Student: The target is a hemerythrin-like domain-containing protein from Sulfurimonas sp.

Target sequence: MIAQEQLPMVAMPSMNDIHLEDMILINQLSSAAQGKNIAATKIFLEELVEHSIAHFSTEEAMMKEHNFPSYSIHKAEHDRVLKELNNITRIFSEGEGDFSLITSYVDGSLIPWLLNHTEILDTDTAIFLVNATKS

Starting binder: SSEAEAEARSLIREILQLMRELRREKRANRGSGPDSPETRALQYRIVRLFLRLMVVVDEMPPPVAREYNEVLYALIRADAAQ

Structure prediction before any mutation:
Amino acid sequence: MIAQEQLPMVAMPSMNDIHLEDMILINQLSSAAQGKNIAATKIFLEELVEHSIAHFSTEEAMMKEHNFPSYSIHKAEHDRVLKELNNITRIFSEGEGDFSLITSYVDGSLIPWLLNHTEILDTDTAIFLVNATKS
Amino acid sequence: SSEAEAEARSLIREILQLMRELRREKRANRGSGPDSPETRALQYRIVRLFLRLMVVVDEMPPPVAREYNEVLYALIRADAAQ
Repeated sequence: MIAQEQLPMVAMPSMNDIHLEDMILINQLSSAAQGKNIAATKIFLEELVEHSIAHFSTEEAMMKEHNFPSYSIHKAEHDRVLKELNNITRIFSEGEGDFSLITSYVDGSLIPWLLNHTEILDTDTAIFLVNATKS
Repeated sequence: SSEAEAEARSLIREILQLMRELRREKRANRGSGPDSPETRALQYRIVRLFLRLMVVVDEMPPPVAREYNEVLYALIRADAAQ
């Protein structure tokens, strides 16, 4: 589970909305897995994958358009996380409902990544805004 | 049963997407007085989908229906809190 106040806010409001929706979906997934609800866990996994595709595409387009120096690193992280999400979703859906796989992935990998990713994006956004005001 | 589950999953995902849109709309219009026509339209669409989902889940065998009912009622409570 992740609380809204743990999530760093970045200077681009549209990105903050996207990250808040990530948090909501992750918490829904965590609750479903803790409740051992196979159907709910599958639904929230699939929704998280779909939302992440749209989220990552949007961020990548914005970073590329504005020449953020971290674009390549950020895209590599996005590609990795999307592959992880797709793999976890497939394994859970084809398996016997391994809820500990879901909770271990969310707590051990996904949440720490989201918090760090948002913090890095906040730094890059601040640098971009400072440079834009100097031109 | 398999068709009912596929339809229920599709309905639930659409509800989740509309609820995200509704949250975004309400954040964008904070302090603007009564709900906008766009907000009301989203609320109506969500209610219509809940009603359809109830019908679809009612057609499922009880063991399967139980899991989907848990999702359905959690989403109804989340919608009411908005």

Tutor: Every structure and change in binding here is computed, not measured.

Student: The first swap is R9H, in the binder's first helix. The starting design has no reliable pose, so Arg9's contacts are unknown. Is predicted binding up, down or flat?

Tutor: Up, and this becomes the baseline. His9 rests against the target's Ile43 and hydrogen bonds to its Glu46. A compact, polar ring may suit that mix of greasy and acidic neighbors.

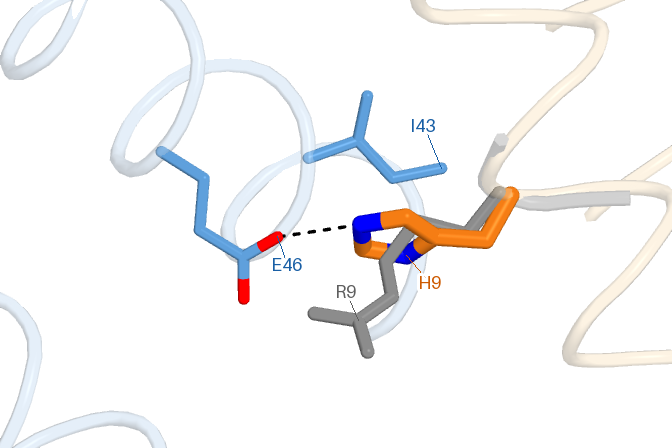
R9H beside target Ile43 and Glu46, with the old side chain gray, the new one orange and the target's residues blue. Dashes in these pictures mark polar contacts in a single prediction; a bond that most other predictions lack is treated as absent in the text.

Student: The binder's Arg24 only grazes target Asp17. With R24G, would binding get stronger?

Tutor: No, it is predicted to weaken. The binder sits differently, and Gly24 makes no lasting contact. So faint an original contact hardly explains the loss.

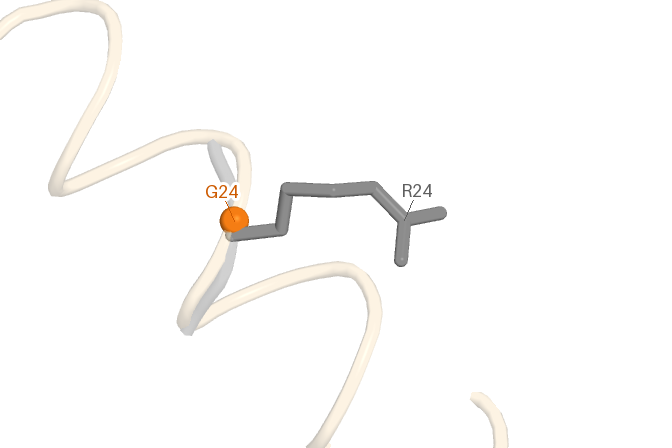
R24G, with the old binder overlaid on the new pose.

Student: Next come L16A, R20Y and V71I. Binder Leu16 lies against target Phe44 and Glu47, Arg20 touches Glu21 and salt-bridges Glu47, and Val71 touches Ala40. Is this a stronger binder?

Tutor: No, it is modelled to bind about as well, so the baseline stays. None of the new residues keeps steady contact, but the pose changes, which may mask the cost.

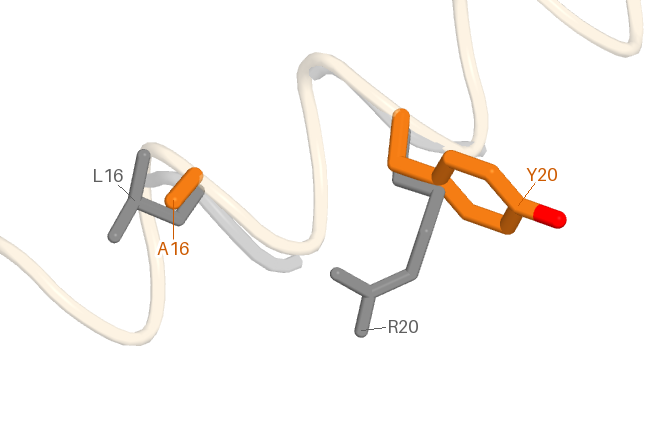
R20Y and L16A, with the old binder overlaid on the new pose.

Student: Will F50I, E70R and V71I let the binder engage more strongly? Its Phe50 has no stable contact, Glu70 hydrogen bonds to target Asn37, and Val71 meets Ala40.

Tutor: No, less strongly in the prediction. In an altered pose, Ile50 brushes target Ile91 and Leu101, while Arg70 and Ile71 hold nothing. Losing the bond to Asn37 may contribute, but no swap is isolated.

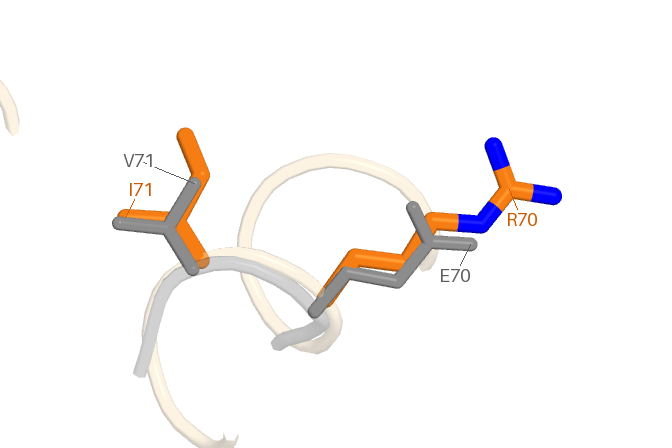
V71I and E70R, with the old binder overlaid on the new pose.

Student: Take Q17R, M19L and D79N. Binder Gln17 hydrogen bonds to target Glu47 and Glu50, while Met19 and Asp79 lack steady contacts. Up, down or flat?

Tutor: Flat, by prediction, so none is kept. Arg17 salt-bridges both glutamates, and Leu19 and Asn79 stay uninvolved. The binder's Arg13 stops packing against target Ile43 and Glu47, perhaps offsetting a gain.

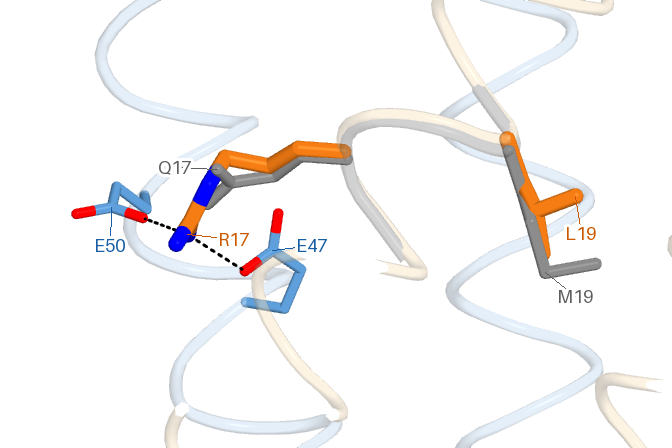
Q17R and M19L, with target Glu47 and Glu50.

Student: If the binder carried R24K, replacing the arginine that skims target Asp17, would binding strengthen?

Tutor: No, the model has it weakening. Lys24 keeps the charge but finds no regular partner. Since glycine also falls short, something particular to arginine may matter, though the contacts don't reveal what.

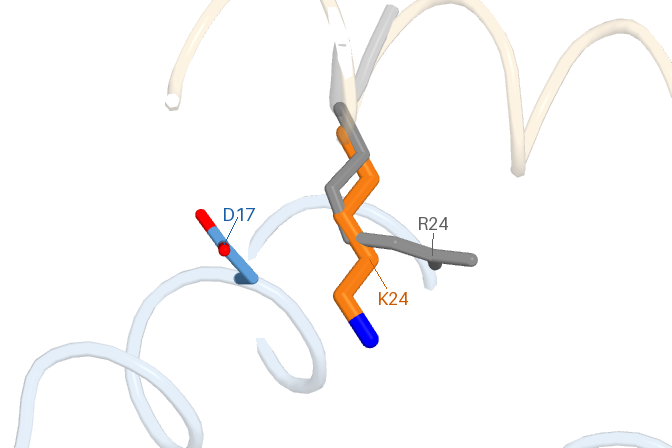
R24K near target Asp17.

Student: Binder Arg27 leans on target Asp17 and salt-bridges both it and Glu21. Is the R27Q variant a stronger binder?

Tutor: No, it is predicted to be far weaker, with no trustworthy pose. Glutamine can hydrogen bond but is neutral, so this acidic patch probably needs a positive partner.

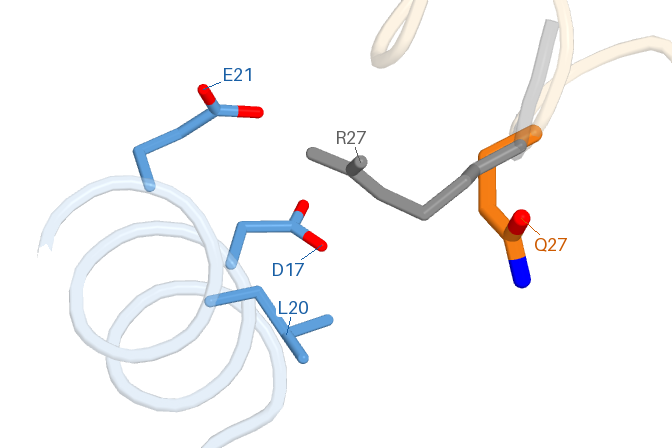
R27Q overlaid on the earlier pose, with target Asp17, Leu20 and Glu21.

Student: Will Q17V, at the binder glutamine that hydrogen bonds to target Glu47 and Glu50, give stronger engagement?

Tutor: No, computed binding is about as strong, and the baseline stands. Val17 only brushes Glu47, and its side chain cannot hydrogen bond. Glutamine's bonds apparently add little, perhaps because water competes for them.

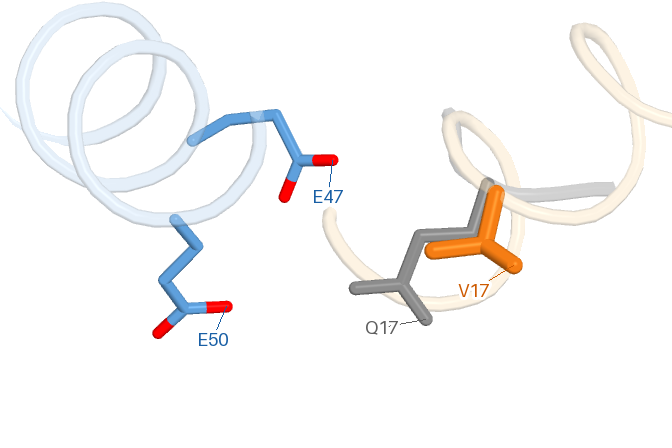
Q17V beside target Glu47 and Glu50.

Student: Now R13Y, R20P and L75I. Binder Arg13 packs against target Ile43, Glu46 and Glu47, and salt-bridges those glutamates and Glu50. Arg20 meets Glu21 and Glu47, and Leu75 grazes Gln28. Up, down or flat?

Tutor: Down, in the model, and no dependable pose emerges. Removing positive charge from an acidic face is a plausible cause, and proline can disrupt a helix, but the swaps' effects can't be separated.

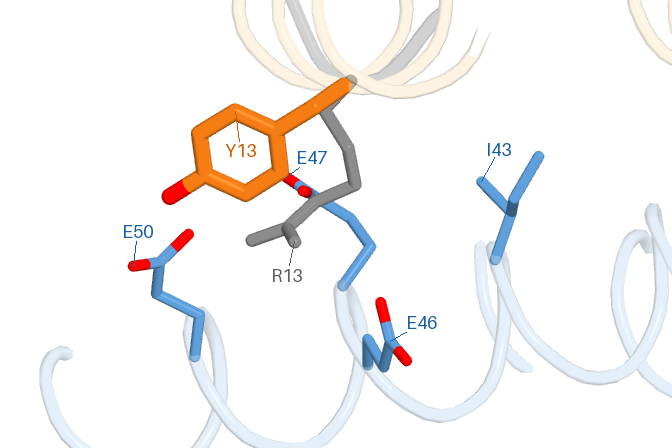
R13Y overlaid on the earlier pose, with target Ile43, Glu46, Glu47 and Glu50.

Student: Glu67, in the binder's third helix, packs against target Asn37 and Ala39. Its backbone hydrogen bonds to Asn37, and it also bonds to the backbone of Ile38. Would E67S strengthen binding?

Tutor: No, it is expected to weaken sharply, and the pose becomes uncertain. Serine is probably too short to reach that backbone, where glutamate can accept a hydrogen bond at the start of a target helix.

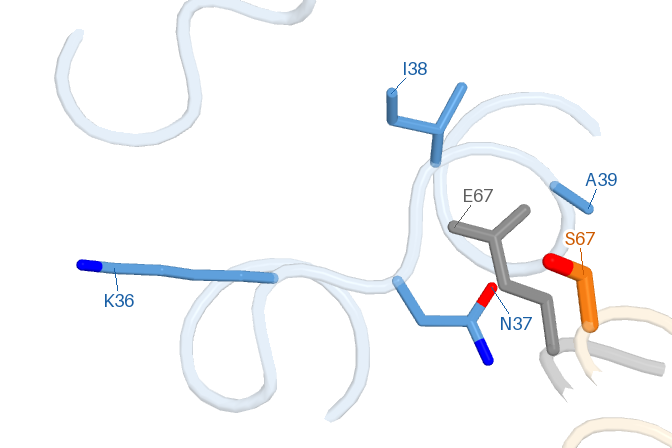
E67S with target Lys36, Asn37, Ile38 and Ala39.

Student: Q17K again replaces the binder's hydrogen-bonding partner for target Glu47 and Glu50. Is it a stronger binder?

Tutor: Yes, it is predicted to be stronger, and it becomes the baseline. Lys17 lies along Glu47 and salt-bridges both glutamates. Charge pairing likely helps, although arginine made those bridges without a net gain when other swaps accompanied it.

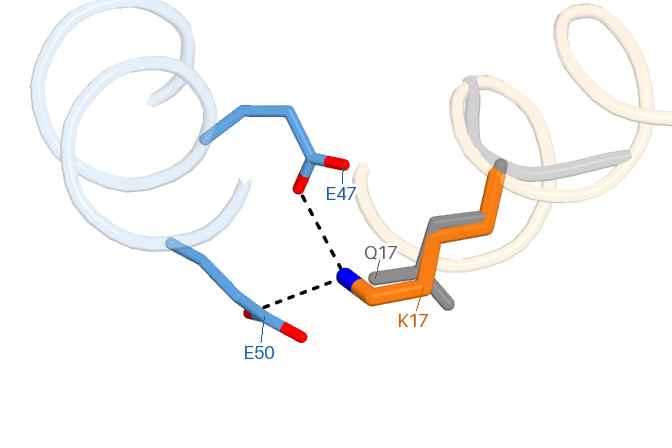
Q17K beside target Glu47 and Glu50.

Student: Will K17R, L51K and V71I together give stronger engagement? Binder Lys17 has those bridges to target Glu47 and Glu50, Leu51 has no steady contact, and Val71 touches Ala40.

Tutor: Yes, much stronger by prediction, and all three enter the baseline. Arg17 keeps the bridges, Lys51 stays off the interface, and Ile71 covers target Ala39 as well as Ala40. Isoleucine may fill that surface better, and Lys51 adds positive charge toward an acidic target. Still, no swap earns the credit alone, and Arg17 and Ile71 each appeared in earlier combinations that brought no gain.

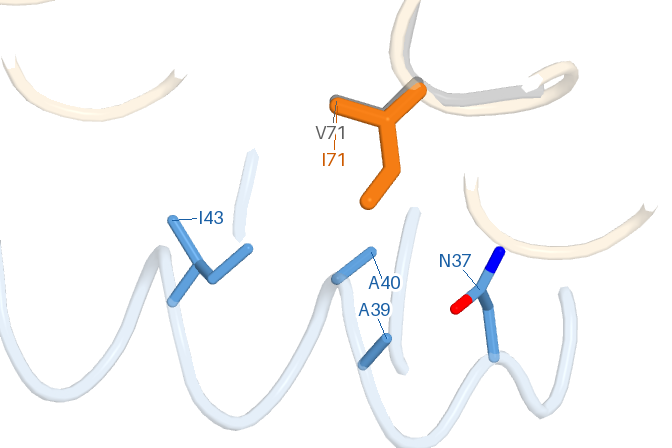
V71I with target Asn37, Ala39, Ala40 and Ile43.

Student: Binder Asn69 makes no lasting contact with the target. For N69R, is it up, down or flat?

Tutor: Predicted binding is flat, so Asn69 stays. Arg69 finds no partner either, suggesting that added positive charge doesn't help just anywhere.

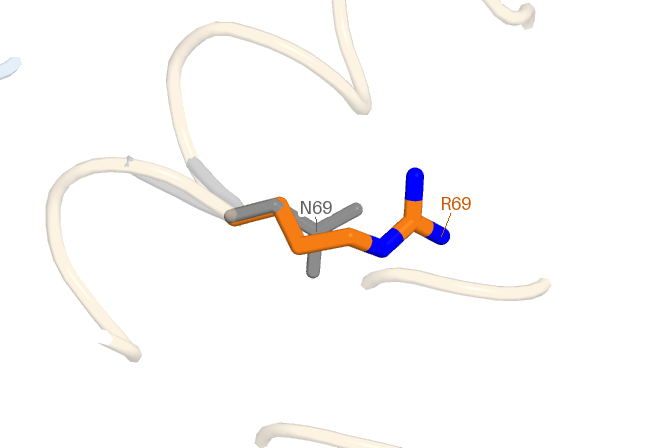
N69R, with no target residue close enough to be drawn.

Student: Binder Arg27 now packs against target Asp17 and Leu20, still bridging Asp17 and Glu21. Would R27S make binding stronger?

Tutor: No, the prediction is weaker binding. Ser27 just reaches Asp17, and the salt bridges are gone. As with glutamine, the missing charge is the likely cause.

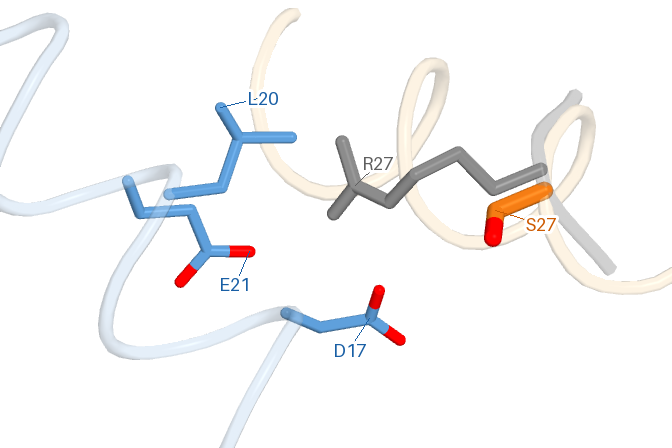
R27S with target Asp17, Leu20 and Glu21.

Student: Consider R20L, R23H and E67K. Binder Arg20 touches target Glu21 and bridges Glu47, Arg23 bridges Glu21 and rests on Ile24, and Glu67 holds the stretch from Asn37 to Ala39. Is the variant stronger?

Tutor: No, it is modelled as far weaker, without a credible pose. Leucine and a mostly neutral histidine are poor partners for glutamates, and lysine cannot accept a hydrogen bond as Glu67 can. Any of these could contribute.

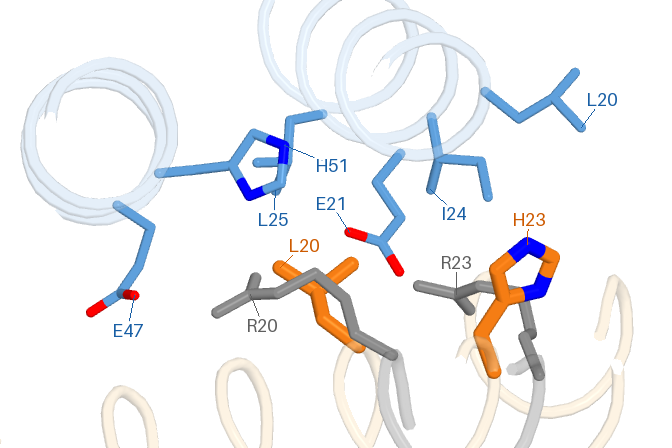
R20L and R23H with target residues including Glu21, Ile24 and Glu47.

Student: Will R27E, at the binder arginine that meets target Asp17, Leu20 and Glu21, let it engage more strongly?

Tutor: No, far less strongly in the prediction. Glu27 makes no stable contact, probably repelled by the target's acids. The binder's Arg24 picks up a salt bridge to Glu21, but that doesn't make up the loss.

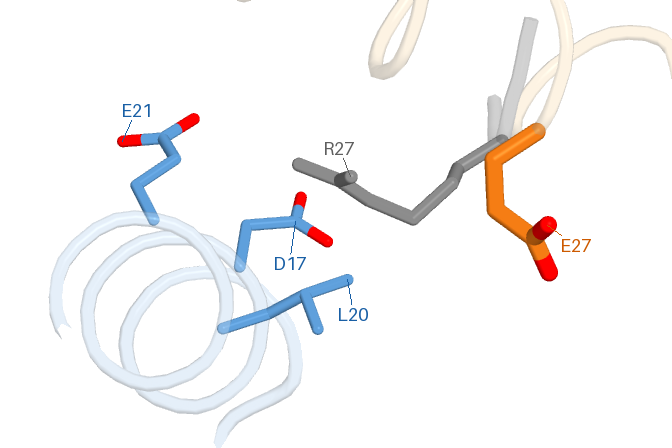
R27E with target Asp17, Leu20 and Glu21.

Student: Which design comes out best overall?

Tutor: The baseline from round twelve, carrying R9H, Q17R, L51K and V71I. It is predicted to bind far better than the start, with a confidently modelled interface.

Final sequence: SSEAEAEAHSLIREILRLMRELRREKRANRGSGPDSPETRALQYRIVRLFKRLMVVVDEMPPPVAREYNEILYALIRADAAQ

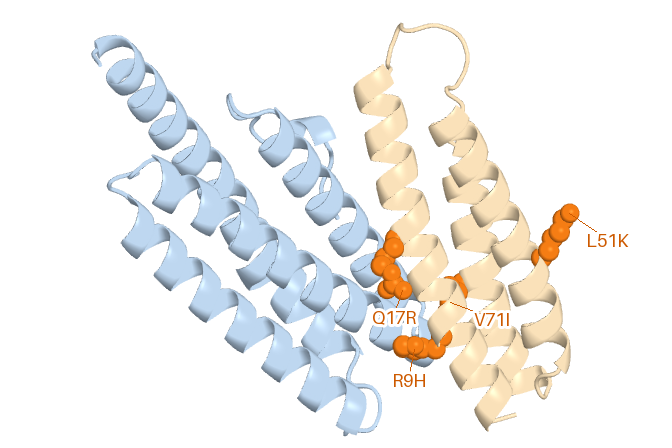
The final complex, with the target pale blue, the binder pale orange and side chains that differ from the start as orange spheres.

Student: What does this target want from a binder?

Tutor: The predictions favor long, positive side chains along the binder's first helix. Arg13, Arg17 and Arg20 face the target's cluster of Glu46, Glu47 and Glu50, and lysine also serves at 17. Arg23 and Arg27 meet target Glu21, with Arg27 also holding Asp17. The evidence is clearest at 27, where every replacement fares worse.

Beside these charges, the binder's His9 pairs with target Glu46, His9 and Ile12 cover Ile43, and Leu16 lies against Phe44. On the third helix, the models favor hydrogen-bond acceptors, Glu67 and Glu70, around target Asn37, with Tyr68 against Ala39 and hydrophobic Ile71 over Ala39 and Ala40.

They argue against neutral or acidic residues at binder position 27, against shortening Glu67, and against replacing Arg24 with glycine or lysine, slight as its contact looks.